Design review of an antibody Fv against an ESAT-6-like protein

The target was an ESAT-6-like protein from Lachnospiraceae, with this sequence: MAERMANNLESFNGDIDEYRVHLQQLTDHFNEMITHMSELNSMWEGEAHNDFLSTFEVDKSKTFAMLDDFKKVLSELEFAHTEYSQCENNISNMIEEMSV

Its site lay along helices, and the starting Fv directed against it was: VH: QVQLVQSGAEVKKPGSSVKVSCKSSGGSFKNLGISWVRQAPGQGLDWMGGIYIVFGSTAYAQKFQGRVTISADIFSNTAYMELNSLTSEDTAVYFCARMKMIDLDVVMDVWGQGTTVTVSS VL: QSALTQPPAVSGTPGQRVTISCSGSDSDVGYLDINWYQQFPGTAPKLLIYSNNKRHSVVPDRFSGSKSGTSASLAISGLQSEDEAEYYCAAFDGRYEVHVFGGGTQLTVL

The predicted pose of the binder on its target:
Amino acid sequence: MAERMANNLESFNGDIDEYRVHLQQLTDHFNEMITHMSELNSMWEGEAHNDFLSTFEVDKSKTFAMLDDFKKVLSELEFAHTEYSQCENNISNMIEEMSV
Amino acid sequence: QVQLVQSGAEVKKPGSSVKVSCKSSGGSFKNLGISWVRQAPGQGLDWMGGIYIVFGSTAYAQKFQGRVTISADIFSNTAYMELNSLTSEDTAVYFCARMKMIDLDVVMDVWGQGTTVTVSS
Amino acid sequence: QSALTQPPAVSGTPGQRVTISCSGSDSDVGYLDINWYQQFPGTAPKLLIYSNNKRHSVVPDRFSGSKSGTSASLAISGLQSEDEAEYYCAAFDGRYEVHVFGGGTQLTVL
């Protein structure tokens, strides 16, 4: 069985695109949750509500920090894909120049 | 269609404080929150701080930490920025702006008209 | 002393394409998405570009944004005299929940 080593750039790009889509979905769900929280705040008062908001405030801060980390990973993946694509193009050009 | 309308210009003496208001019309504070940004004459934009309305939590730029207090009244759809211990270096136009999460970004998509604060001795 | 660095001024003539750069440290804010603002004298800033390259509503398509690594760019093609303004890049730093503005770039149309 032959292994596909250097020719998986399309699959790598597809994985990067899938990662970007999931990160977008995570961000959209976070936005929806903030919207729902706004609605609850208008209907709900008291000590239990304040305790919930305190806990959720911590989770909000962690979520923003996590989103930044995921964006950094995405940036690194996109850079790696660019470098591999350039390398593949250079090899393809060398092969074409060898043909007669 | 959200619009932000700020309170009028103010002239202040050194050592005093100023409180600028920012009222949302055409919609409530349903988005992430309100930022405050200032611009001294001939200078760039200087982000001061913001309030995340739903959570009631604030974040401040280190430059303004301890001198600025940002608050909001959800019932009146109004945000406030209070700056204490004014000096002539605080003479600037003060803007409020709505923070919104769009895509993977947090932006200031709607801005108030600005409030000129002049600090003179 | 902004974490985002912009040239203080750029210029062009009508019909030209100009670019405005914005860069940050890869150990700090350089990997964050960049948004761009336009400000005319005596007015509030206006959002032009978000998420590095997406135009906000009603922004003409001759304004475009891009980002490669930690270097972002705002391009204005078909330069017009009404494009003369100050342009700011900015980012949201989710770790501290703060915004960072570049120093601003004055665009002059000659």
């Amino acid at each position: 069985m032959a292994e596909r080593m250097a020719n998986n750039l399309e699959s790598f790009n597809g994985d990067i695109d899938e990662y970007r889509v999931h990160l977008q979905q995570l961000t959209d769900h976070f936005n929806e949750m903030i919207t729902h929280m706004s609605e609850l705040n208008s209907m709900w008062e008291g000590e239990a509500h304040n305790d919930f908001l305190s806990t959720f405030e911590v989770d909000k801060s962690k979520t923003f920090a996590m989103l930044d980390d995921f964006k950094k990973v995405l940036s690194e993946l996109e850079f790696a894909h660019t470098e591999y694509s350039q390398c593949e193009n250079n090899i393809s050009n060398m092969i074409e120049e060898m043909s007669v | 269609q959200v619009q932000l309308v700020q309170s009028g210009a103010e002239v202040k003496k050194p050592g005093s404080s100023v409180k600028v208001s920012c009222k949302s019309s055409g919609g409530s504070f349903k988005n992430l929150g309100i930022s405050w940004v200032r611009q001294a004459p001939g200078q760039g934009l200087d982000w001061m701080g913001g309030i995340y309305i739903v959570f009631g939590s604030t974040a401040y730029a280190q430059k303004f930490q301890g001198r600025v207090t940002i608050s909001a009244d959800i019932f009146s759809n109004t945000a406030y920025m209070e700056l204490n211990s004014l000096t002539s270096e605080d003479t600037a136009v003060y803007f409020c702006a709505r923070m919104k999460m769009i895509d993977l970004d947090v932006v200031m998509d709607v801005w108030g008209q600005g409030t000129t604060v002049t600090v003179s001795s | 002393q902004s974490a985002l660095t912009q040239p203080p001024a750029v210029s062009g003539t009508p019909g030209q394409r100009v670019t405005i750069s914005c860069s940050g440290s890869d150990s700090d804010v350089g990997y964050l998405d960049i948004n761009w603002y336009q400000q005319f004298p005596g007015t509030a800033p206006k959002l032009l570009i978000y998420s590095n390259n997406k135009r906000h509503s009603v922004v003409p398509d001759r304004f475009s944004g891009s980002k490669s690594g930690t270097s972002a760019s705002l391009a204005i093609s078909g330069l017009q005299s009404e494009d003369e303004a100050e342009y700011y890049c900015a980012a949201f730093d989710g770790r501290y929940e703060v915004h960072v503005f570049g120093g601003g770039t004055q665009l002059t149309v000659l």

The site combined hydrophobic target residues, including F30, I34, M37, F56 and F64, with charged ones such as E57, K60, D68, K71 and K72. Binder residues are labelled VH or VL and numbered sequentially along each chain. All structures and binding effects described here were computed, and none was measured. Each variant carried two replacements and was compared with the parent sequence, meaning the best design up to that point.

When VH L32S and VH V54S were introduced, the predicted complex was far weaker. VH L32 had rested on target F64, while VH V54 lay against target M37 and S38 and made a backbone hydrogen bond to N41. The variant could not be placed reliably, but small, polar serines probably left these largely hydrophobic surfaces poorly covered.

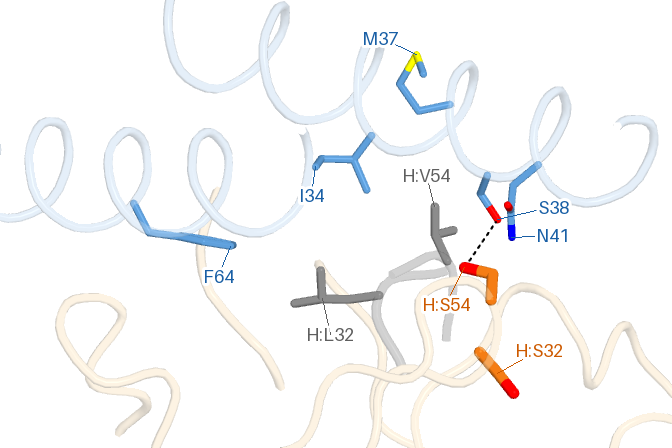
VH V54S and VH L32S near target I34, M37, S38, N41 and F64, with old side chains gray, new ones orange and target residues blue. Throughout, dashed lines are the polar contacts of just the one model drawn; the discussion ignores those that don't recur across predictions.

Against the parent sequence, the VH F55L and VL F92Y variant lost heavily on predicted affinity. VH F55 had contacted target I34, F56, E57 and K60, and VL F92 had met target F64. No dependable pose emerged. Either the loss of the VH ring or a new hydroxyl beside target F64 could have been responsible.

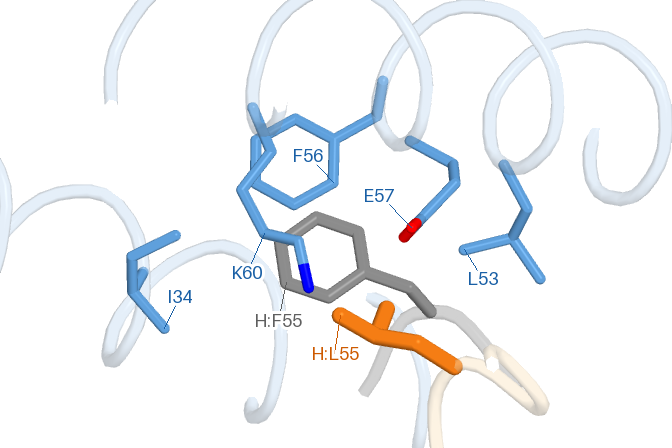
VH F55L with target I34, L53, F56, E57 and K60.

Swapped into the parent sequence, VH V106L and VL E97Y severely impaired modelled binding. VH V106 had only grazed target F64. VL E97, although near the like-charged target E57, had formed a salt bridge with target K60 and a hydrogen bond with S61. Tyrosine cannot keep that charge pair, a plausible cost, though the new arrangement was uncertain.

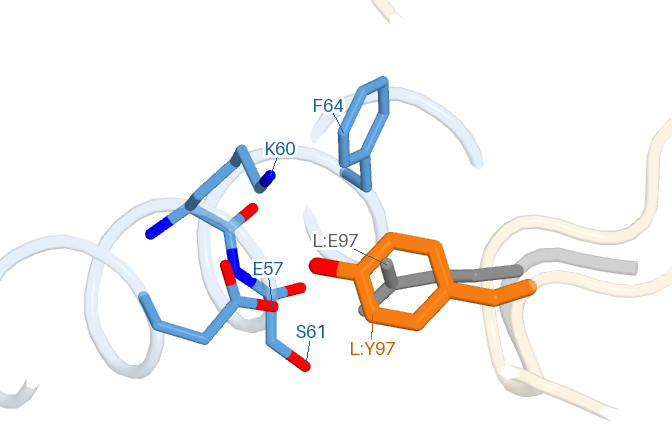
VL E97Y with target E57, K60, S61 and F64.

With VH S57V and VL Y31E, the computed complex was much weaker. VH S57 had hydrogen-bonded to target E57 and K60, which a valine side chain cannot do. VL Y31 had lain against target D68 and K72, where glutamate may have been repelled by the aspartate. The pose was too uncertain to check either idea.

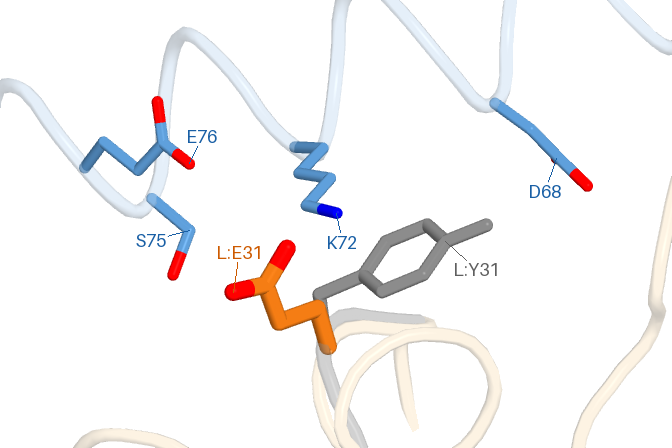
VL Y31E, laid onto the earlier design's pose, with target D68, K72, S75 and E76.

The VH D105Y and VL D33E variant lost to the parent sequence on predicted affinity. VH D105 had made no lasting target contact, whereas VL D33 had formed a salt bridge with target K71. Glutamate keeps the charge but reaches farther and might have fitted less well. Without a trustworthy pose, the bulky tyrosine remained equally suspect.

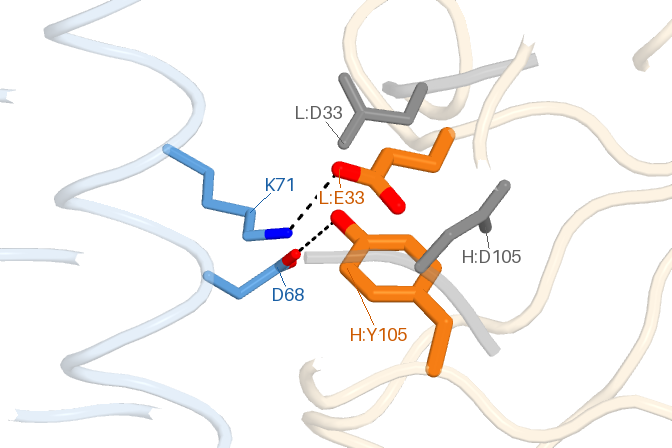
VL D33E and VH D105Y with target D68 and K71.

Placed in the parent sequence, VH M101Q and VL R95K impaired predicted binding. VH M101 had spanned target T27, F30, N31 and F64, with a backbone hydrogen bond to N31. Glutamine kept only the packing against F30 and N31, and VH L104 lost target Q24. VL K95 preserved the backbone hydrogen bond to target D68, so the polar glutamine seemed the likelier cause.

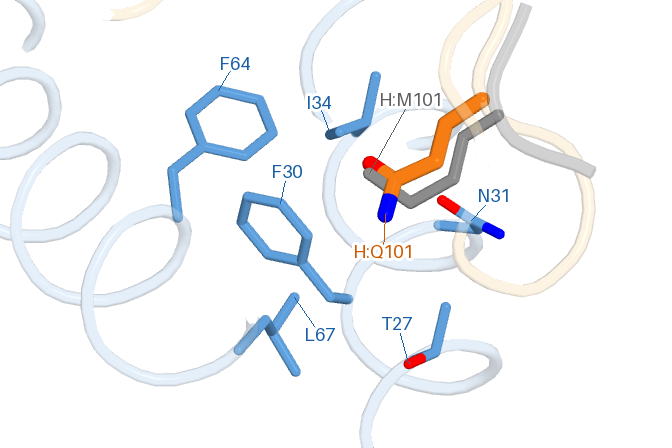
VH M101Q with target T27, F30, N31 and F64.

When VH S57W and VL Y31W were introduced, the predicted complex was tighter, and both were carried forward. VH W57 traded serine's hydrogen bonds for packing against target F56, E57 and K60. VL W31 left target D68 to cover K72, S75, E76 and F79, with a backbone hydrogen bond to S75. VH F55 moved from target K60 toward M37, S38 and L53, while VH L32 lost target F64 and VH V54 lost target M37. Broader aromatic coverage probably helped, but neither tryptophan was tested alone.

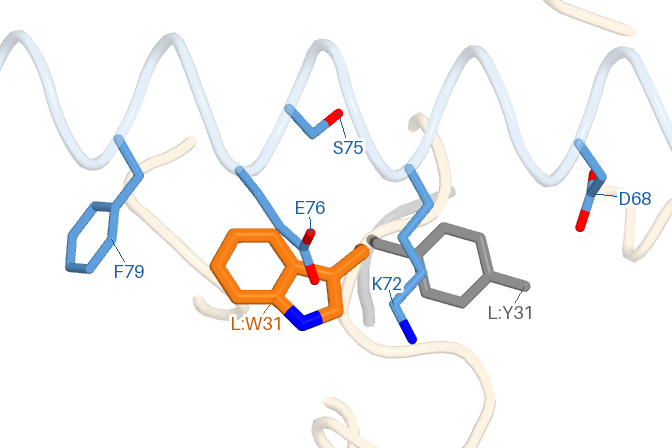
VL Y31W with target D68, K72, S75, E76 and F79.

Against this parent sequence, the VH L104I and VL G30S variant won on predicted affinity and replaced it. Isoleucine kept leucine's contacts with target L23, Q24 and K71, gave up T27 and made a backbone hydrogen bond to K71. VL position 30 had no stable contact before or after. Elsewhere, VH K30 reached target T35 and formed a salt bridge with E39, while VH M101 lost target T27. Subtle loop adjustments may have explained the gain.

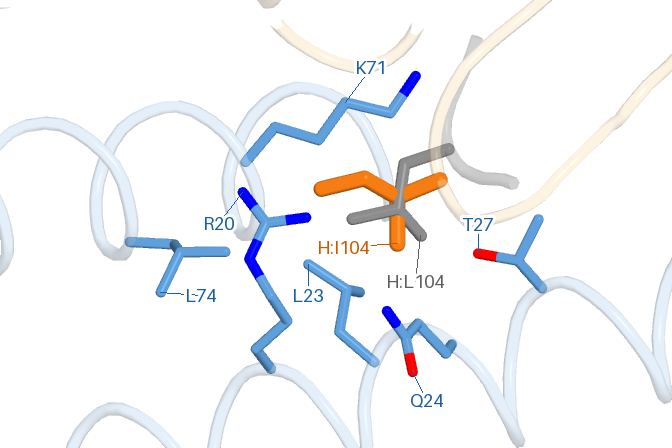
VH L104I with target L23, Q24, T27 and K71.

Swapped into the parent sequence, VH N31F and VL E97H greatly impaired computed binding. VH N31 had hydrogen-bonded to target N31 and T35, and VL E97 had paired with target K60 and S61. The variant had no reliable placement, but phenylalanine lacks the amide and histidine the negative charge, so both polar attachments may have suffered.

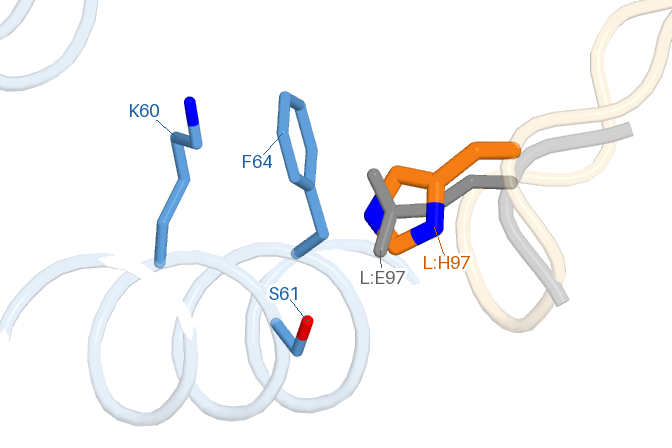
VL E97H with target K60, S61 and F64.

With VH K30S and VL D93M, the modelled complex was tighter, and this variant became the parent sequence. Serine gave up the lysine's contacts, including the salt bridge with target E39. VL D93 had sat close to target D68, and methionine, which only brushed that residue, plausibly relieved the repulsion between the acids. Packing also appeared between VH Y52 and target K60, VH M101 and target T27, and VL L32 and target D68.

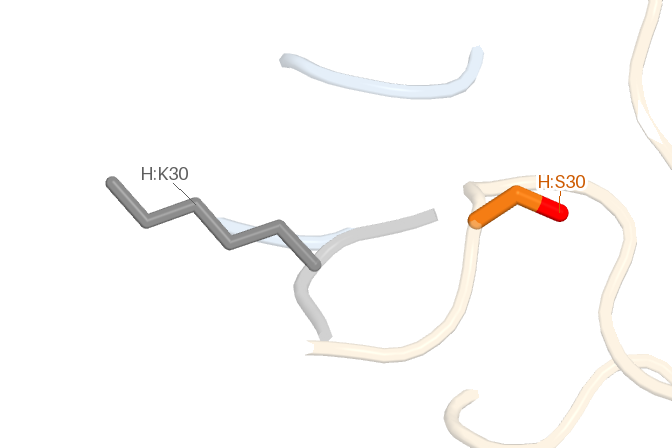
VH K30S, with the old binder laid onto the new pose and no target residue close enough to draw.

The VH Y52F and VL R95K variant roughly tied on predicted affinity, leaving the parent sequence unchanged. VH F52 kept target K60 and added F64. VL K95 retained the backbone hydrogen bond to target D68 but lost arginine's contact with A65 and salt bridge with D69. These changes were either minor or offset each other.

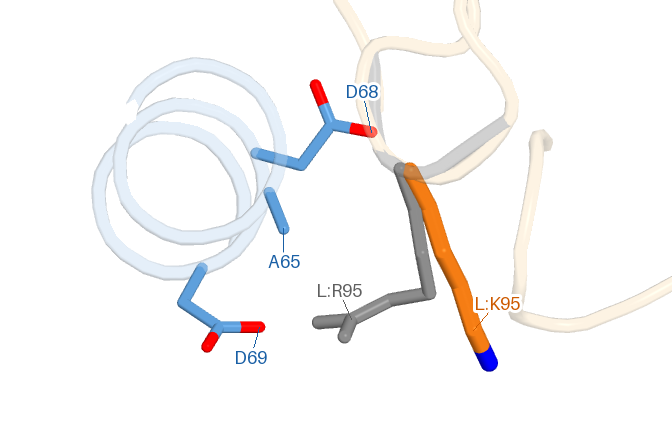
VL R95K with target A65, D68 and D69.

Placed in the parent sequence, VH V54L and VH F55I did not appreciably alter predicted binding and were not kept. VH L54 stayed on target S38 and exchanged packing against N41 for a backbone hydrogen bond. VH I55 held target M37 and S38 but lost N41, L53 and F56. In this pairing, an aliphatic side chain apparently served about as well as the ring.

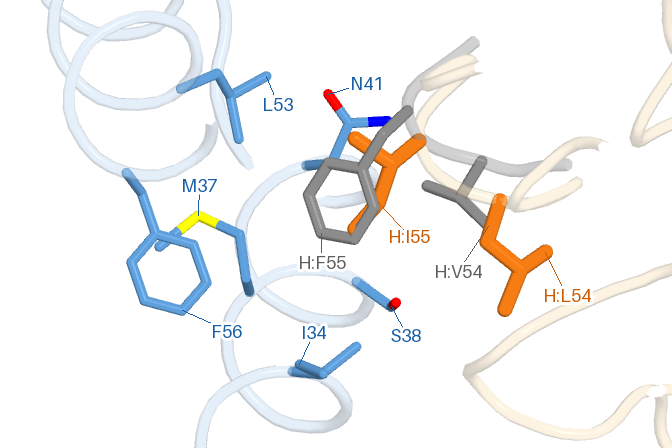
VH F55I and VH V54L with target M37, S38, N41, L53 and F56.

When VH F55R and VL S27A were introduced, the predicted complex was far weaker. Arginine left target M37, S38, N41 and F56 to lie along L53, S54 and E57, hydrogen-bonding to S54. Neighbouring VH W57 lost target F56 and K60. Since VL S27 had only skimmed target K72, a charge at this largely hydrophobic patch was the more probable cause.

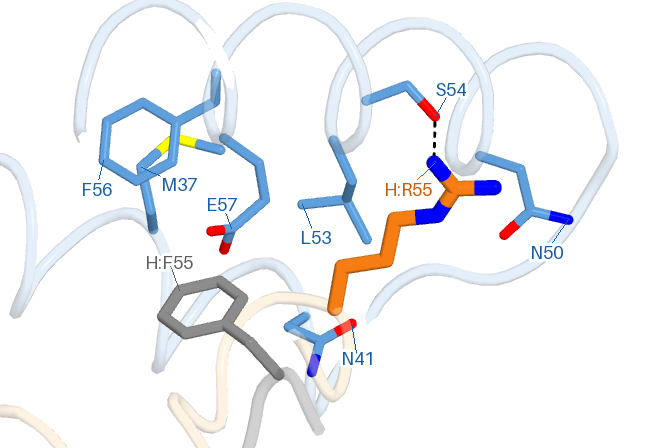
VH F55R with target M37, L53, S54, F56 and E57.

Against the parent sequence, the VL W31Y and VL G94R variant lost by a wide margin on computed affinity. Tyrosine withdrew from target S75, E76 and F79 toward D68. Arginine replaced glycine's backbone hydrogen bond to target D68 with a salt bridge, while VH I104 lost target Q24 and its hydrogen bond to K71. Despite the new charge pair, a large side chain in glycine's place may have distorted the fit.

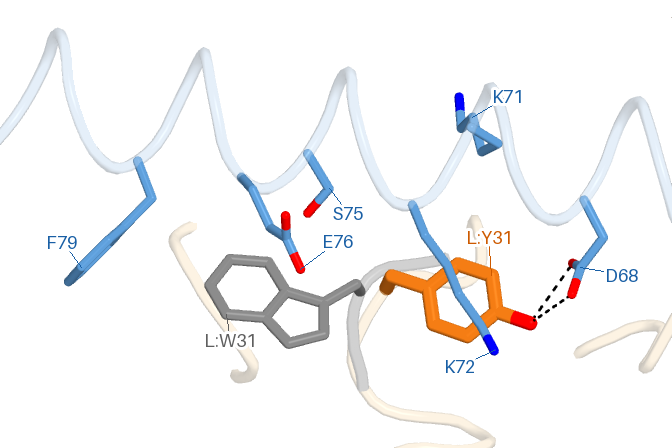
VL W31Y with target D68, K72, S75, E76 and F79.

Swapped into the parent sequence, VH N31E and VH Y52F left modelled binding about the same and were not adopted. Glutamate lost the hydrogen bonds to target N31 and T35 but lay against I34 and T35, and VH F52 again reached target F64. Those hydrogen bonds seemed dispensable, unless the phenylalanine compensated.

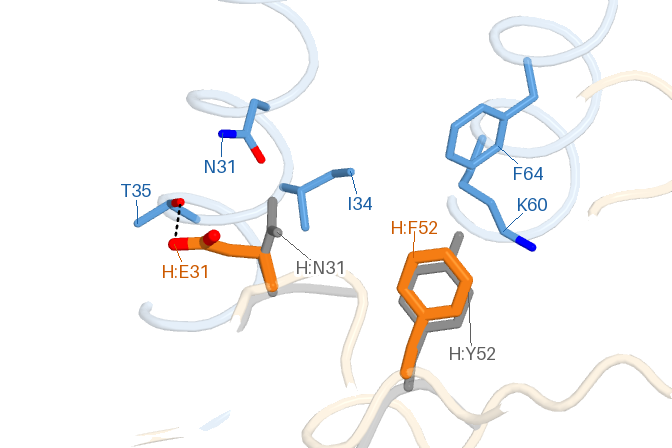
VH N31E and VH Y52F with target N31, I34, T35, K60 and F64.

With VH Y52F and VL W31Y, predicted affinity was essentially no different, and the parent sequence stood. VH F52 added target F64, while VL Y31 gave up target S75, E76 and F79, lay against D68, K71 and K72, and hydrogen-bonded to D68. Tyrosine's acceptability here suggested that VL G94R had driven the earlier loss.

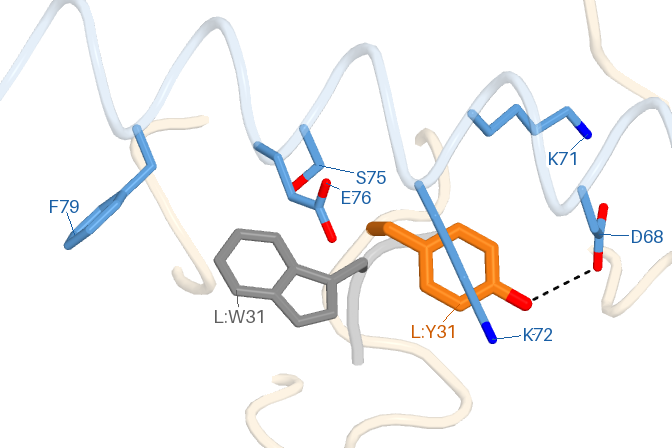
VL W31Y with target D68, K71, K72, S75, E76 and F79.

The VH F55Y and VH V106P variant lost on predicted affinity and was set aside. The pose shifted, taking VH Y55 from the patch around target M37 to N31, I34 and F64, with a hydrogen bond to N31. Proline lost valine's faint contact with target F64, and VH M101 lost target F30. Either the hydroxyl or proline's backbone constraint could have prompted the shift.

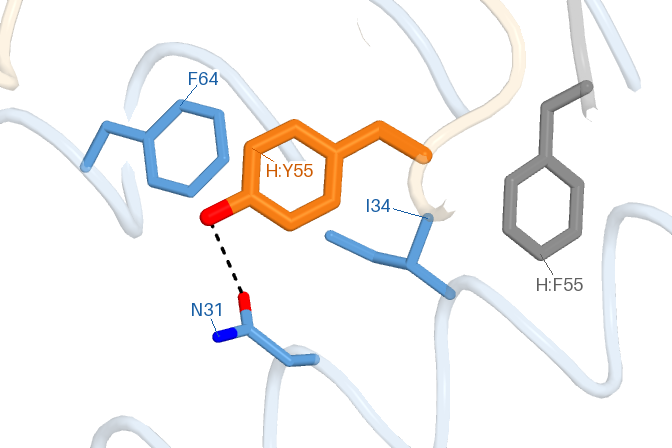
VH F55Y, with the old binder laid onto the new pose, beside target N31, I34 and F64.

The best design overall carried VH K30S, S57W and L104I with VL G30S, Y31W and D93M. It was predicted to bind far better than the start, with moderate confidence in its modelled interface.

Its sequence was: VH: QVQLVQSGAEVKKPGSSVKVSCKSSGGSFSNLGISWVRQAPGQGLDWMGGIYIVFGWTAYAQKFQGRVTISADIFSNTAYMELNSLTSEDTAVYFCARMKMIDIDVVMDVWGQGTTVTVSS VL: QSALTQPPAVSGTPGQRVTISCSGSDSDVSWLDINWYQQFPGTAPKLLIYSNNKRHSVVPDRFSGSKSGTSASLAISGLQSEDEAEYYCAAFMGRYEVHVFGGGTQLTVL

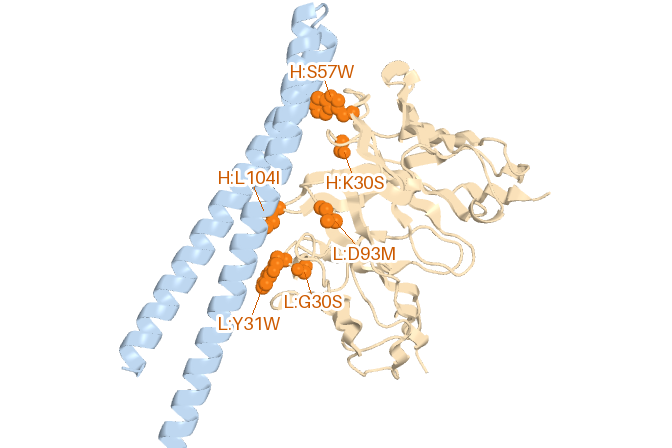
The whole final complex, with the target pale blue, the binder pale orange and side chains that differ from the start as orange spheres.

Overall, the predictions favored broad hydrophobic coverage of the helices: VH F55 at target M37, L53 and F56, VH W57 along target F56, E57 and K60, VH M101 at target F30 and F64, VH I104 at target L23 and K71, and VL F92 at target F64. Isoleucine was tolerated at VH 55 beside VH L54, and either tryptophan or tyrosine served at VL 31 near target K72. Among polar contacts, they favored keeping VL E97 paired with target K60 and the backbone hydrogen bonds from VL G94 and R95 to target D68, with an uncharged residue at VL 93.

The predictions argued against small polar residues at VH 32 and 54, arginine at VH 55, glutamine at VH 101, bulk at VL 94 and acids near target D68. Because every replacement came with a partner, each of these preferences remained an inference.